Target, a bacterial DUF1330 domain-containing protein: MSKIYQVVTYLEINDDAALARYAELAGPAISAAGGRFISRGLPVGTQELGQITRTVIIEWDDLDTAKQGFSSPAYKKALSLLGNSAKRDIRYLEAIGHA

Starting binder, a nanobody (VHH): EVQLVESGGGLVQAGGSLRLFCAASGFILEYYLMAWLRQAPGKRREWVADIWTRNYANYADSVKDRFTISRDNAKNTVSLQMNSLKPEDTAIYFCARMAMGVNVNNPDLDIRYAYWGQGTQVTVSS

A model of the two together, with the target as the first chain:
Amino acid sequence: MSKIYQVVTYLEINDDAALARYAELAGPAISAAGGRFISRGLPVGTQELGQITRTVIIEWDDLDTAKQGFSSPAYKKALSLLGNSAKRDIRYLEAIGHA
Amino acid sequence: EVQLVESGGGLVQAGGSLRLFCAASGFILEYYLMAWLRQAPGKRREWVADIWTRNYANYADSVKDRFTISRDNAKNTVSLQMNSLKPEDTAIYFCARMAMGVNVNNPDLDIRYAYWGQGTQVTVSS
């Protein structure tokens, strides 16, 4: 039962205000569903192909909990505000097995 | 519409100080790396400083310890405090927003910085 880390990078931002309104609702929706924000914002450094783009890391107890959170009415409301205002690369990784 | 408007330039004697301001509109400042560039008469535009987050900024060697870049995401502004000014600091100073998807080390400043303002003149007399 390893934790899951969700890594979100923003490839395009087409409407900054829509993204901000999404974030105001999405943050609480994710937290209420059991997501824990680990880091969020611009990078403070990059190497090689690293991009200077908004990046978010969220910890989940497992992948099913994350999937249920993103199906919640609260998150769906937030998502409707985002629309096509951004393109995101979203990946889910298992935590390295530690206690 | 993305707009960047610089202000605060002027004439100052060597050893003096100026504070430049950049008002950003049409985008949310917090989402982007911001920078100051400058162009002296007869020279190519050069990078002066950039600011990634409020606490993480970088400076050209020629201005390090004399200039301070800062950002106020709530007011959508960037500023450049310039102390101990020298005649070689004379230039037009531009506020710039970095392009997304571009390498921060790309030597072509027009590719690195997709948007910049009209600039503000700083003249340092000896």
């Amino acid at each position: 039962m390893s934790k899951i880390y969700q890594v979100v990078t923003y490839l395009e931002i087409n409407d900054d205000a829509a993204l901000a309104r999404y974030a105001e609702l999405a943050g609480p929706a994710i937290s209420a569903a059991g997501g824990r924000f680990i880091s969020r914002g611009l990078p403070v450094g990059t190497q090689e192909l690293g991009q200077i783009t908004r990046t978010v890391i969220i910890e989940w107890d497992d992948l099913d909990t994350a999937k249920q959170g993103f199906s919640s009415p609260a998150y769906k409301k937030a998502l409707s505000l985002l629309g096509n205002s951004a393109k995101r690369d979203i990946r889910y990784l298992e935590a390295i097995g530690h206690a | 519409e993305v707009q960047l408007v610089e202000s605060g330039g002027g004439l100052v004697q060597a050893g003096g100080s100026l504070r430049l301001f950049c008002a950003a509109s049409g985008f949310i400042l917090e989402y982007y790396l911001m920078a100051w560039l400058r162009q002296a008469p007869g020279k190519r535009r050069e990078w002066v400083a950039d600011i990634w987050t409020r606490n993480y900024a970088n400076y050209a060697d020629s201005v390090k310890d004399r200039f301070t870049i800062s950002r106020d995401n709530a007011k959508n502004t960037v500023s450049l405090q310039m102390n101990s000014l020298k005649p070689e600091d004379t230039a037009i100073y531009f506020c710039a927003r970095m392009a997304m998807g571009v390498n921060v080390n790309n030597p072509d400043l027009d590719i690195r910085y997709a948007y910049w303002g009209q600039g503000t003149q700083v003249t340092v007399s000896s």

The site combined a target loop, L42 to R54, with strand residues around I13 and a helix carrying D16. The binder's CDR1 gathered I28, Y31 and Y32 around target D16, while L33, W52, M98 and V104, drawn from all three CDRs, met target I52. Binder Y56 rested on target V44, and binder M100 reached the strand.

Numbering is sequential along each chain rather than by an antibody scheme, and all swaps are in the binder. The structures and the effects of the swaps were computed, not measured in experiments.

## Step 1: Y56L and M100I

This pair was predicted to diminish binding sharply. Y56 had covered target V44, and M100 had lain against target E12, I13 and T53. The variant could not be placed reliably, so either the lost ring or the branched replacement for methionine could have been responsible.

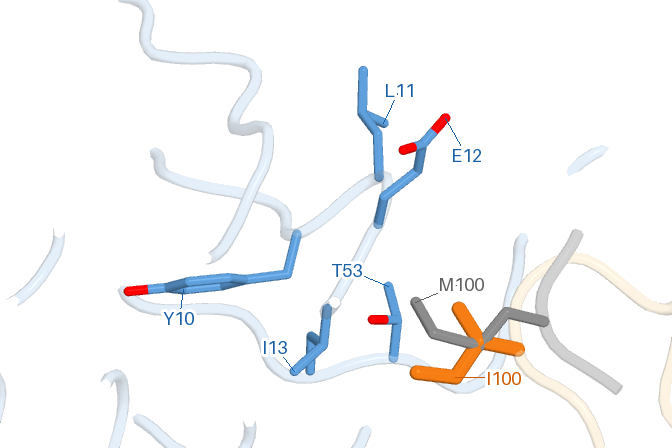
M100I near target E12, I13 and T53, with the old side chain gray, the new one orange and target residues blue. The close-ups each come from a single predicted structure, whose polar contacts are dashed; the text counts only contacts that most of the models share.

## Step 2: M100L and V102T

These swaps were predicted to be harmless but no improvement, so the start remained the incumbent, the best design so far. L100 kept only target I13 of methionine's partners, and position 102 stayed peripheral. A new hydrogen bond from binder N105 to the backbone of target E48 may have offset the lost packing.

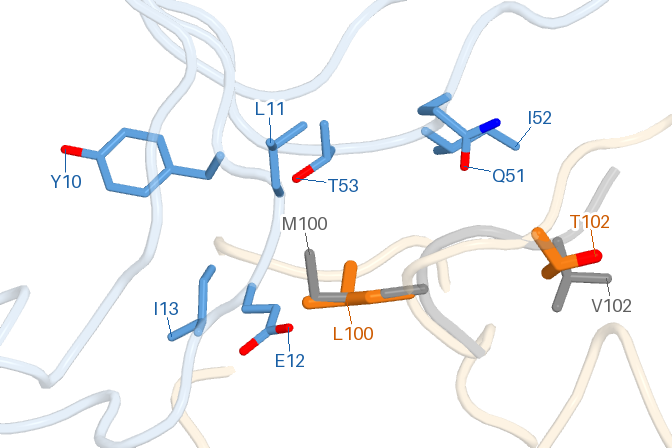
M100L and V102T beside target E12, I13, Q51 and I52.

## Step 3: L33Q and G101N

Together, L33Q and G101N were predicted to be harmful. L33 had pressed against target I52, while G101 only grazed target Q51. No dependable model of the complex emerged, but polar glutamine may be a poor partner for isoleucine.

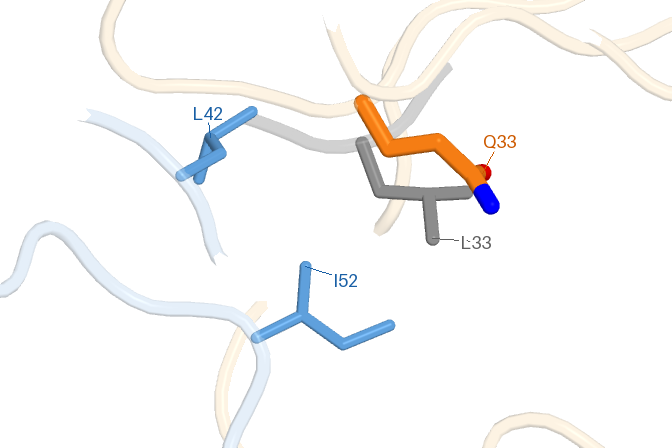
L33Q with target L42 and I52.

## Step 4: F27K and G101Y

The prediction for this pair was strongly harmful. F27 and G101 had merely brushed target D16 and Q51, respectively, and the new arrangement was uncertain, so contacts do not explain the drop. Both variants that replaced G101 lost ground, perhaps because CDR3 needs glycine's flexibility.

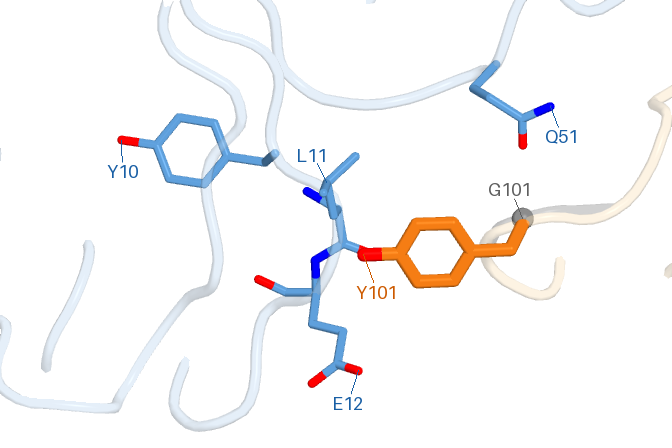
G101Y laid onto the incumbent's pose, near target Y10, L11, E12 and Q51.

## Step 5: I28L and Y56Q

I28L with Y56Q was predicted to diminish binding. I28 had held target D16 through packing and a backbone hydrogen bond, which leucine could in principle retain. Glutamine may have covered target V44 less well than tyrosine, though the model was too uncertain to tell.

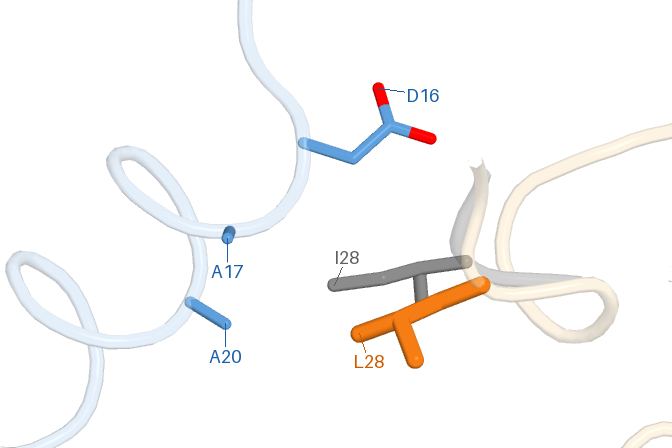
I28L laid onto the incumbent's pose, near target D16, A17 and A20.

## Step 6: T53I

On its own, T53I was predicted to be very harmful. The binder's threonine had sat at the fringe of target L42, P43 and V44, and the isoleucine variant found no clear placement. Despite those nonpolar neighbours, the position may need a short, polar side chain.

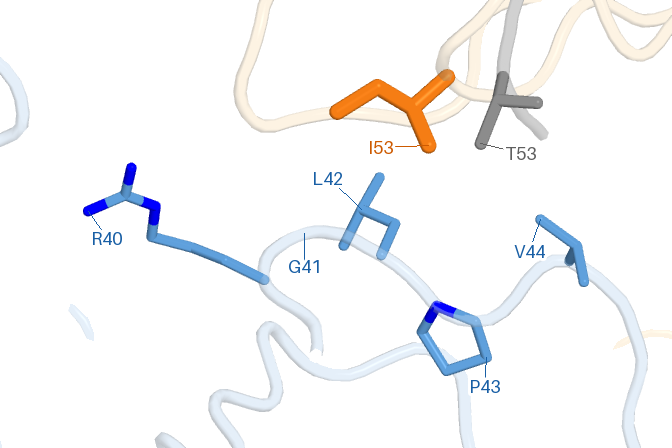
T53I beside the target stretch from R40 to V44.

## Step 7: Y32T and N103S

These two were predicted to diminish binding greatly. Y32 had both leaned on and hydrogen-bonded to target D16, whereas N103 hardly reached target E48. The new contacts were unresolved, but threonine is probably too short to replace tyrosine's bond.

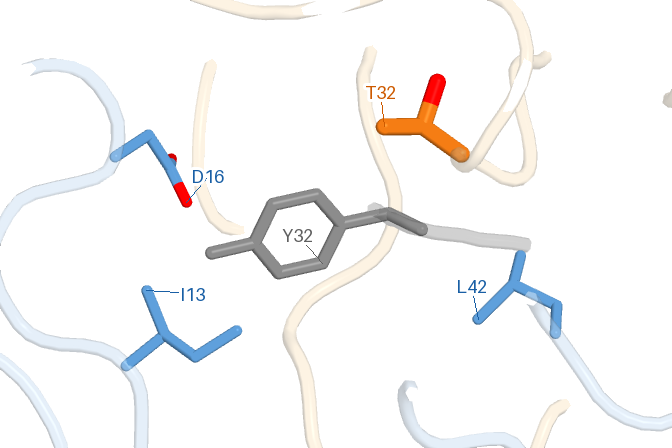
Y32T with target I13, D16 and L42.

## Step 8: E30F and Y31M

This CDR1 pair was predicted to be harmful. E30 had been marginal, but Y31 had spanned target I13, D16, L19 and R54. Methionine may not fill that space as a broad ring does, although no trustworthy structure was available to check.

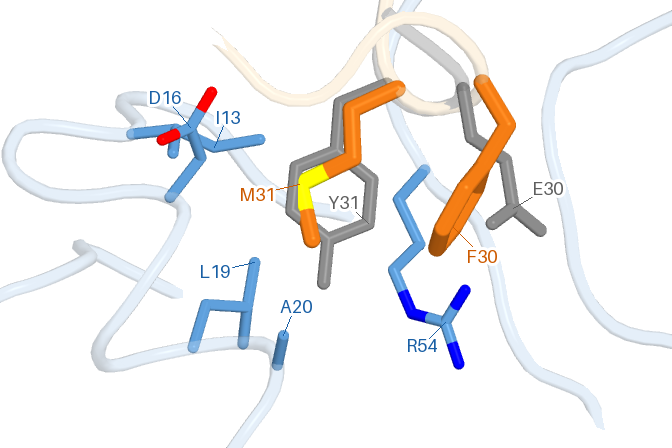
Y31M and E30F near target I13, D16, L19 and R54.

## Step 9: T53D and V104Y

T53D with V104Y was predicted to boost binding, and the variant became the incumbent. D53 settled against target L42, which threonine had only skimmed, and Y104 kept valine's contact with target I52. Closer packing at 53 or a larger surface at 104 could explain the gain.

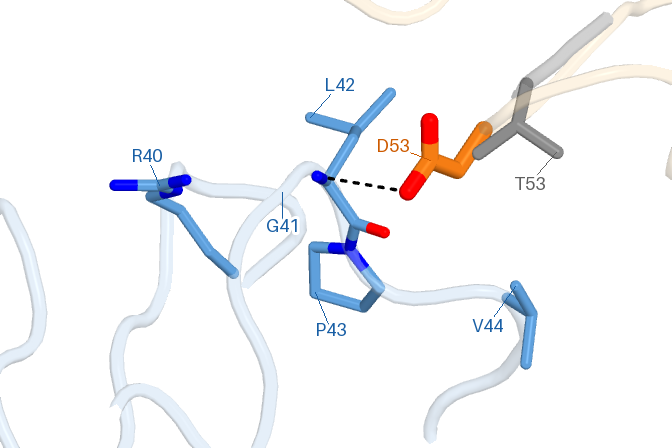
T53D alongside target G41, L42, P43 and V44.

## Step 10: Y31D and Y56E

Trading both tyrosines for acids was predicted to be severely harmful, and left the binder's position in doubt. The rings had covered nonpolar target residues, including I13, L19 and V44. Charges would probably suit that surface poorly, and D31 might also repel target D16.

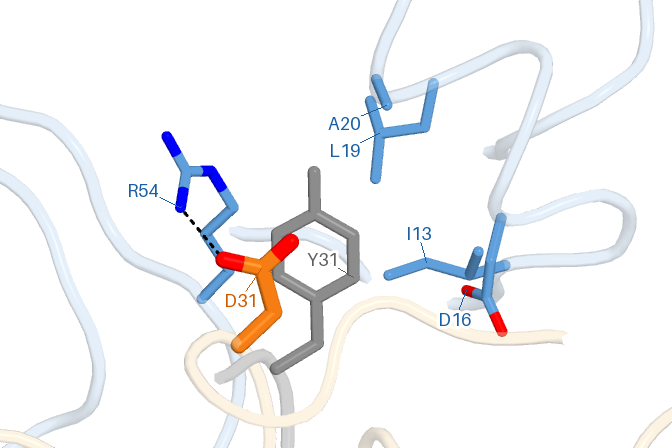
Y31D among target I13, D16, L19 and R54.

## Step 11: E30N and D53E

This pair was predicted to diminish binding steeply. E30 had lightly touched target L42 and R54, while D53 sat directly on target L42. The variant gave no reliable complex. Glutamate's extra carbon may have spoiled a close fit, or losing the charge near target R54 may have mattered.

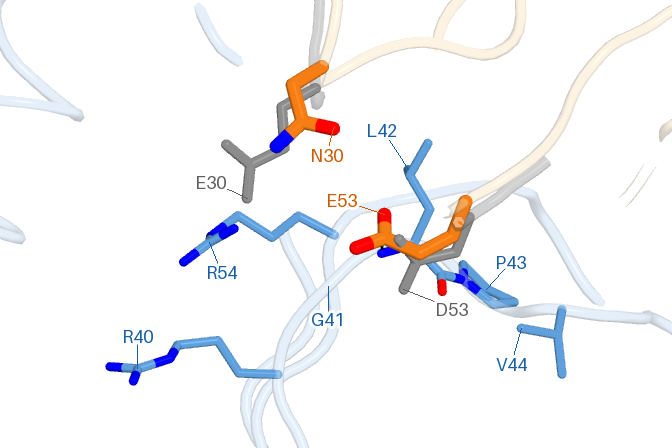
D53E and E30N near target G41, L42 and R54.

## Step 12: L33W

The single swap L33W was predicted to be highly harmful. Leucine had shared target I52 with several other binder side chains. Tryptophan was probably too bulky for that cluster, though its own contacts could not be established.

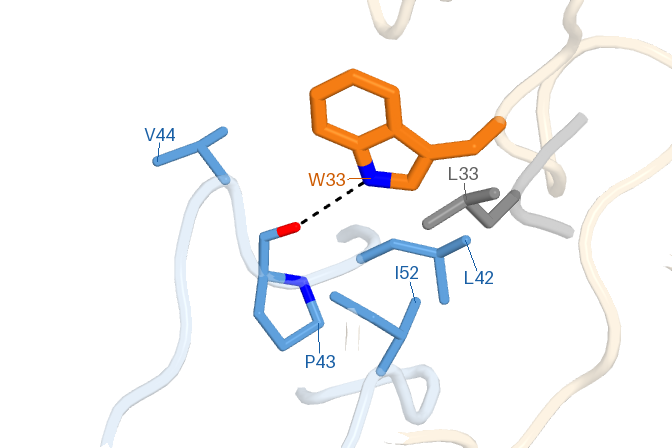
L33W with target L42, P43, V44 and I52.

## Step 13: I28W and Y31A

These swaps were predicted to diminish binding by a wide margin, with no convincing docked arrangement. Both original residues had flanked target D16. Alanine removed the ring that also reached target I13 and L19, and tryptophan may have crowded the helix.

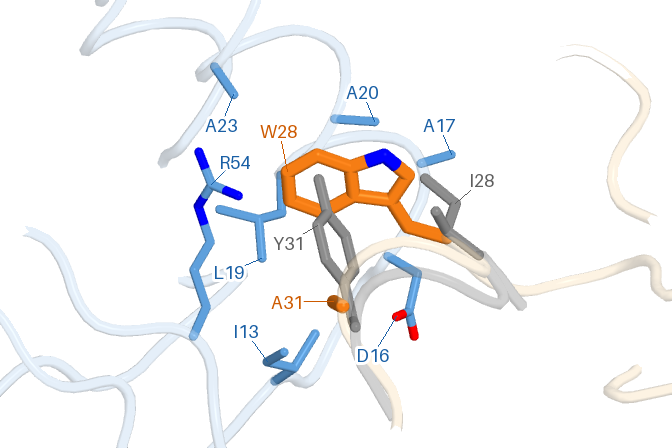
I28W and Y31A near target I13, D16, L19 and A20.

## Step 14: W52M and N103R

This combination was predicted to be helpful, and both swaps joined the incumbent. M52 kept tryptophan's contacts with target V44, G45 and I52 but gave up target T46. Binder Y104 picked up that threonine and formed a backbone-to-backbone hydrogen bond with target G50. Meanwhile R103 lay against target L49, where asparagine had only grazed target E48. The slimmer methionine may have let CDR3 settle closer, or arginine's reach may have drawn it in.

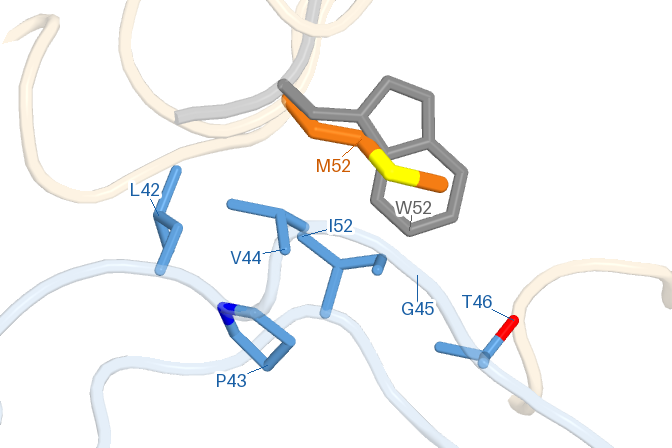
W52M against target V44, G45, T46 and I52.

## Step 15: F27I

F27I was predicted to boost binding and was carried forward. Like phenylalanine, isoleucine scarcely met target D16. The gains appeared elsewhere, as binder Y32 reached target I13 and binder M100 reached target Y10. This suggests an indirect effect on how the loops sat.

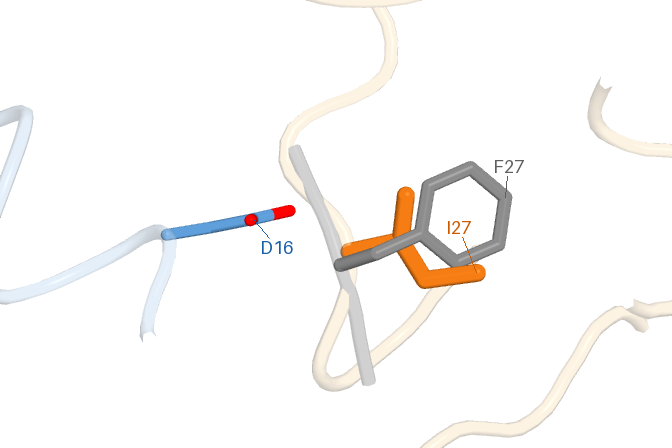
F27I near target D16.

## Step 16: R54G and M100F

R54G with M100F was predicted to be harmful, and the incumbent stood. Binder R54 had brushed target V44, while glycine made no lasting contact. F100 exchanged target Y10 for L11, and the contacts of binder Y32 with target I13 and binder Y104 with target T46 disappeared. Either a rigid ring or a looser CDR2 could have shifted the interface.

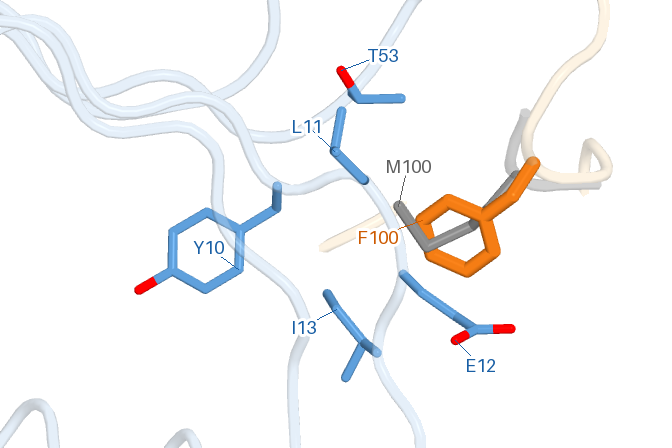
M100F beside target Y10, L11, E12, I13 and T53.

## The best design

The best sequence overall came from step 15: EVQLVESGGGLVQAGGSLRLFCAASGIILEYYLMAWLRQAPGKRREWVADIMDRNYANYADSVKDRFTISRDNAKNTVSLQMNSLKPEDTAIYFCARMAMGVRYNNPDLDIRYAYWGQGTQVTVSS

It carried F27I, W52M, T53D, N103R and V104Y. Together they were predicted to boost binding greatly over the start, with a confidently modelled interface.

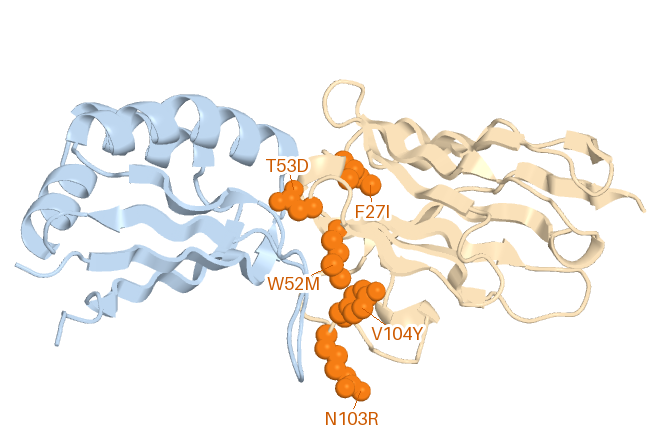
The final complex, with the target pale blue, the binder pale orange and side chains that differ from the start as orange spheres.

## What this target wants

Around target I13 and D16, the predictions favored binder I28 with tyrosines at 31 and 32. The rings supplied both packing and hydrogen bonds, Y31 to the backbone of target A20 and Y32 to target D16. Along the target strand they favored flexible M100, though leucine was tolerated alongside V102T.

On the target loop, they favored medium-sized nonpolar L33 and M52 against target I52, and Y56 over target V44. Binder position 53 suited a short, polar aspartate, which hydrogen-bonded to the backbone of target L42 in the final model. Long R103 and aromatic Y104 extended the interface to target L49, T46 and G50, while I27 appeared to help indirectly.

The clearest swaps to avoid were L33W and T53I, each predicted to be very harmful alone. Variants that replaced Y31, Y32, Y56 or G101, or lengthened D53, also fared worse in the predictions, although each carried a second swap that may share the blame.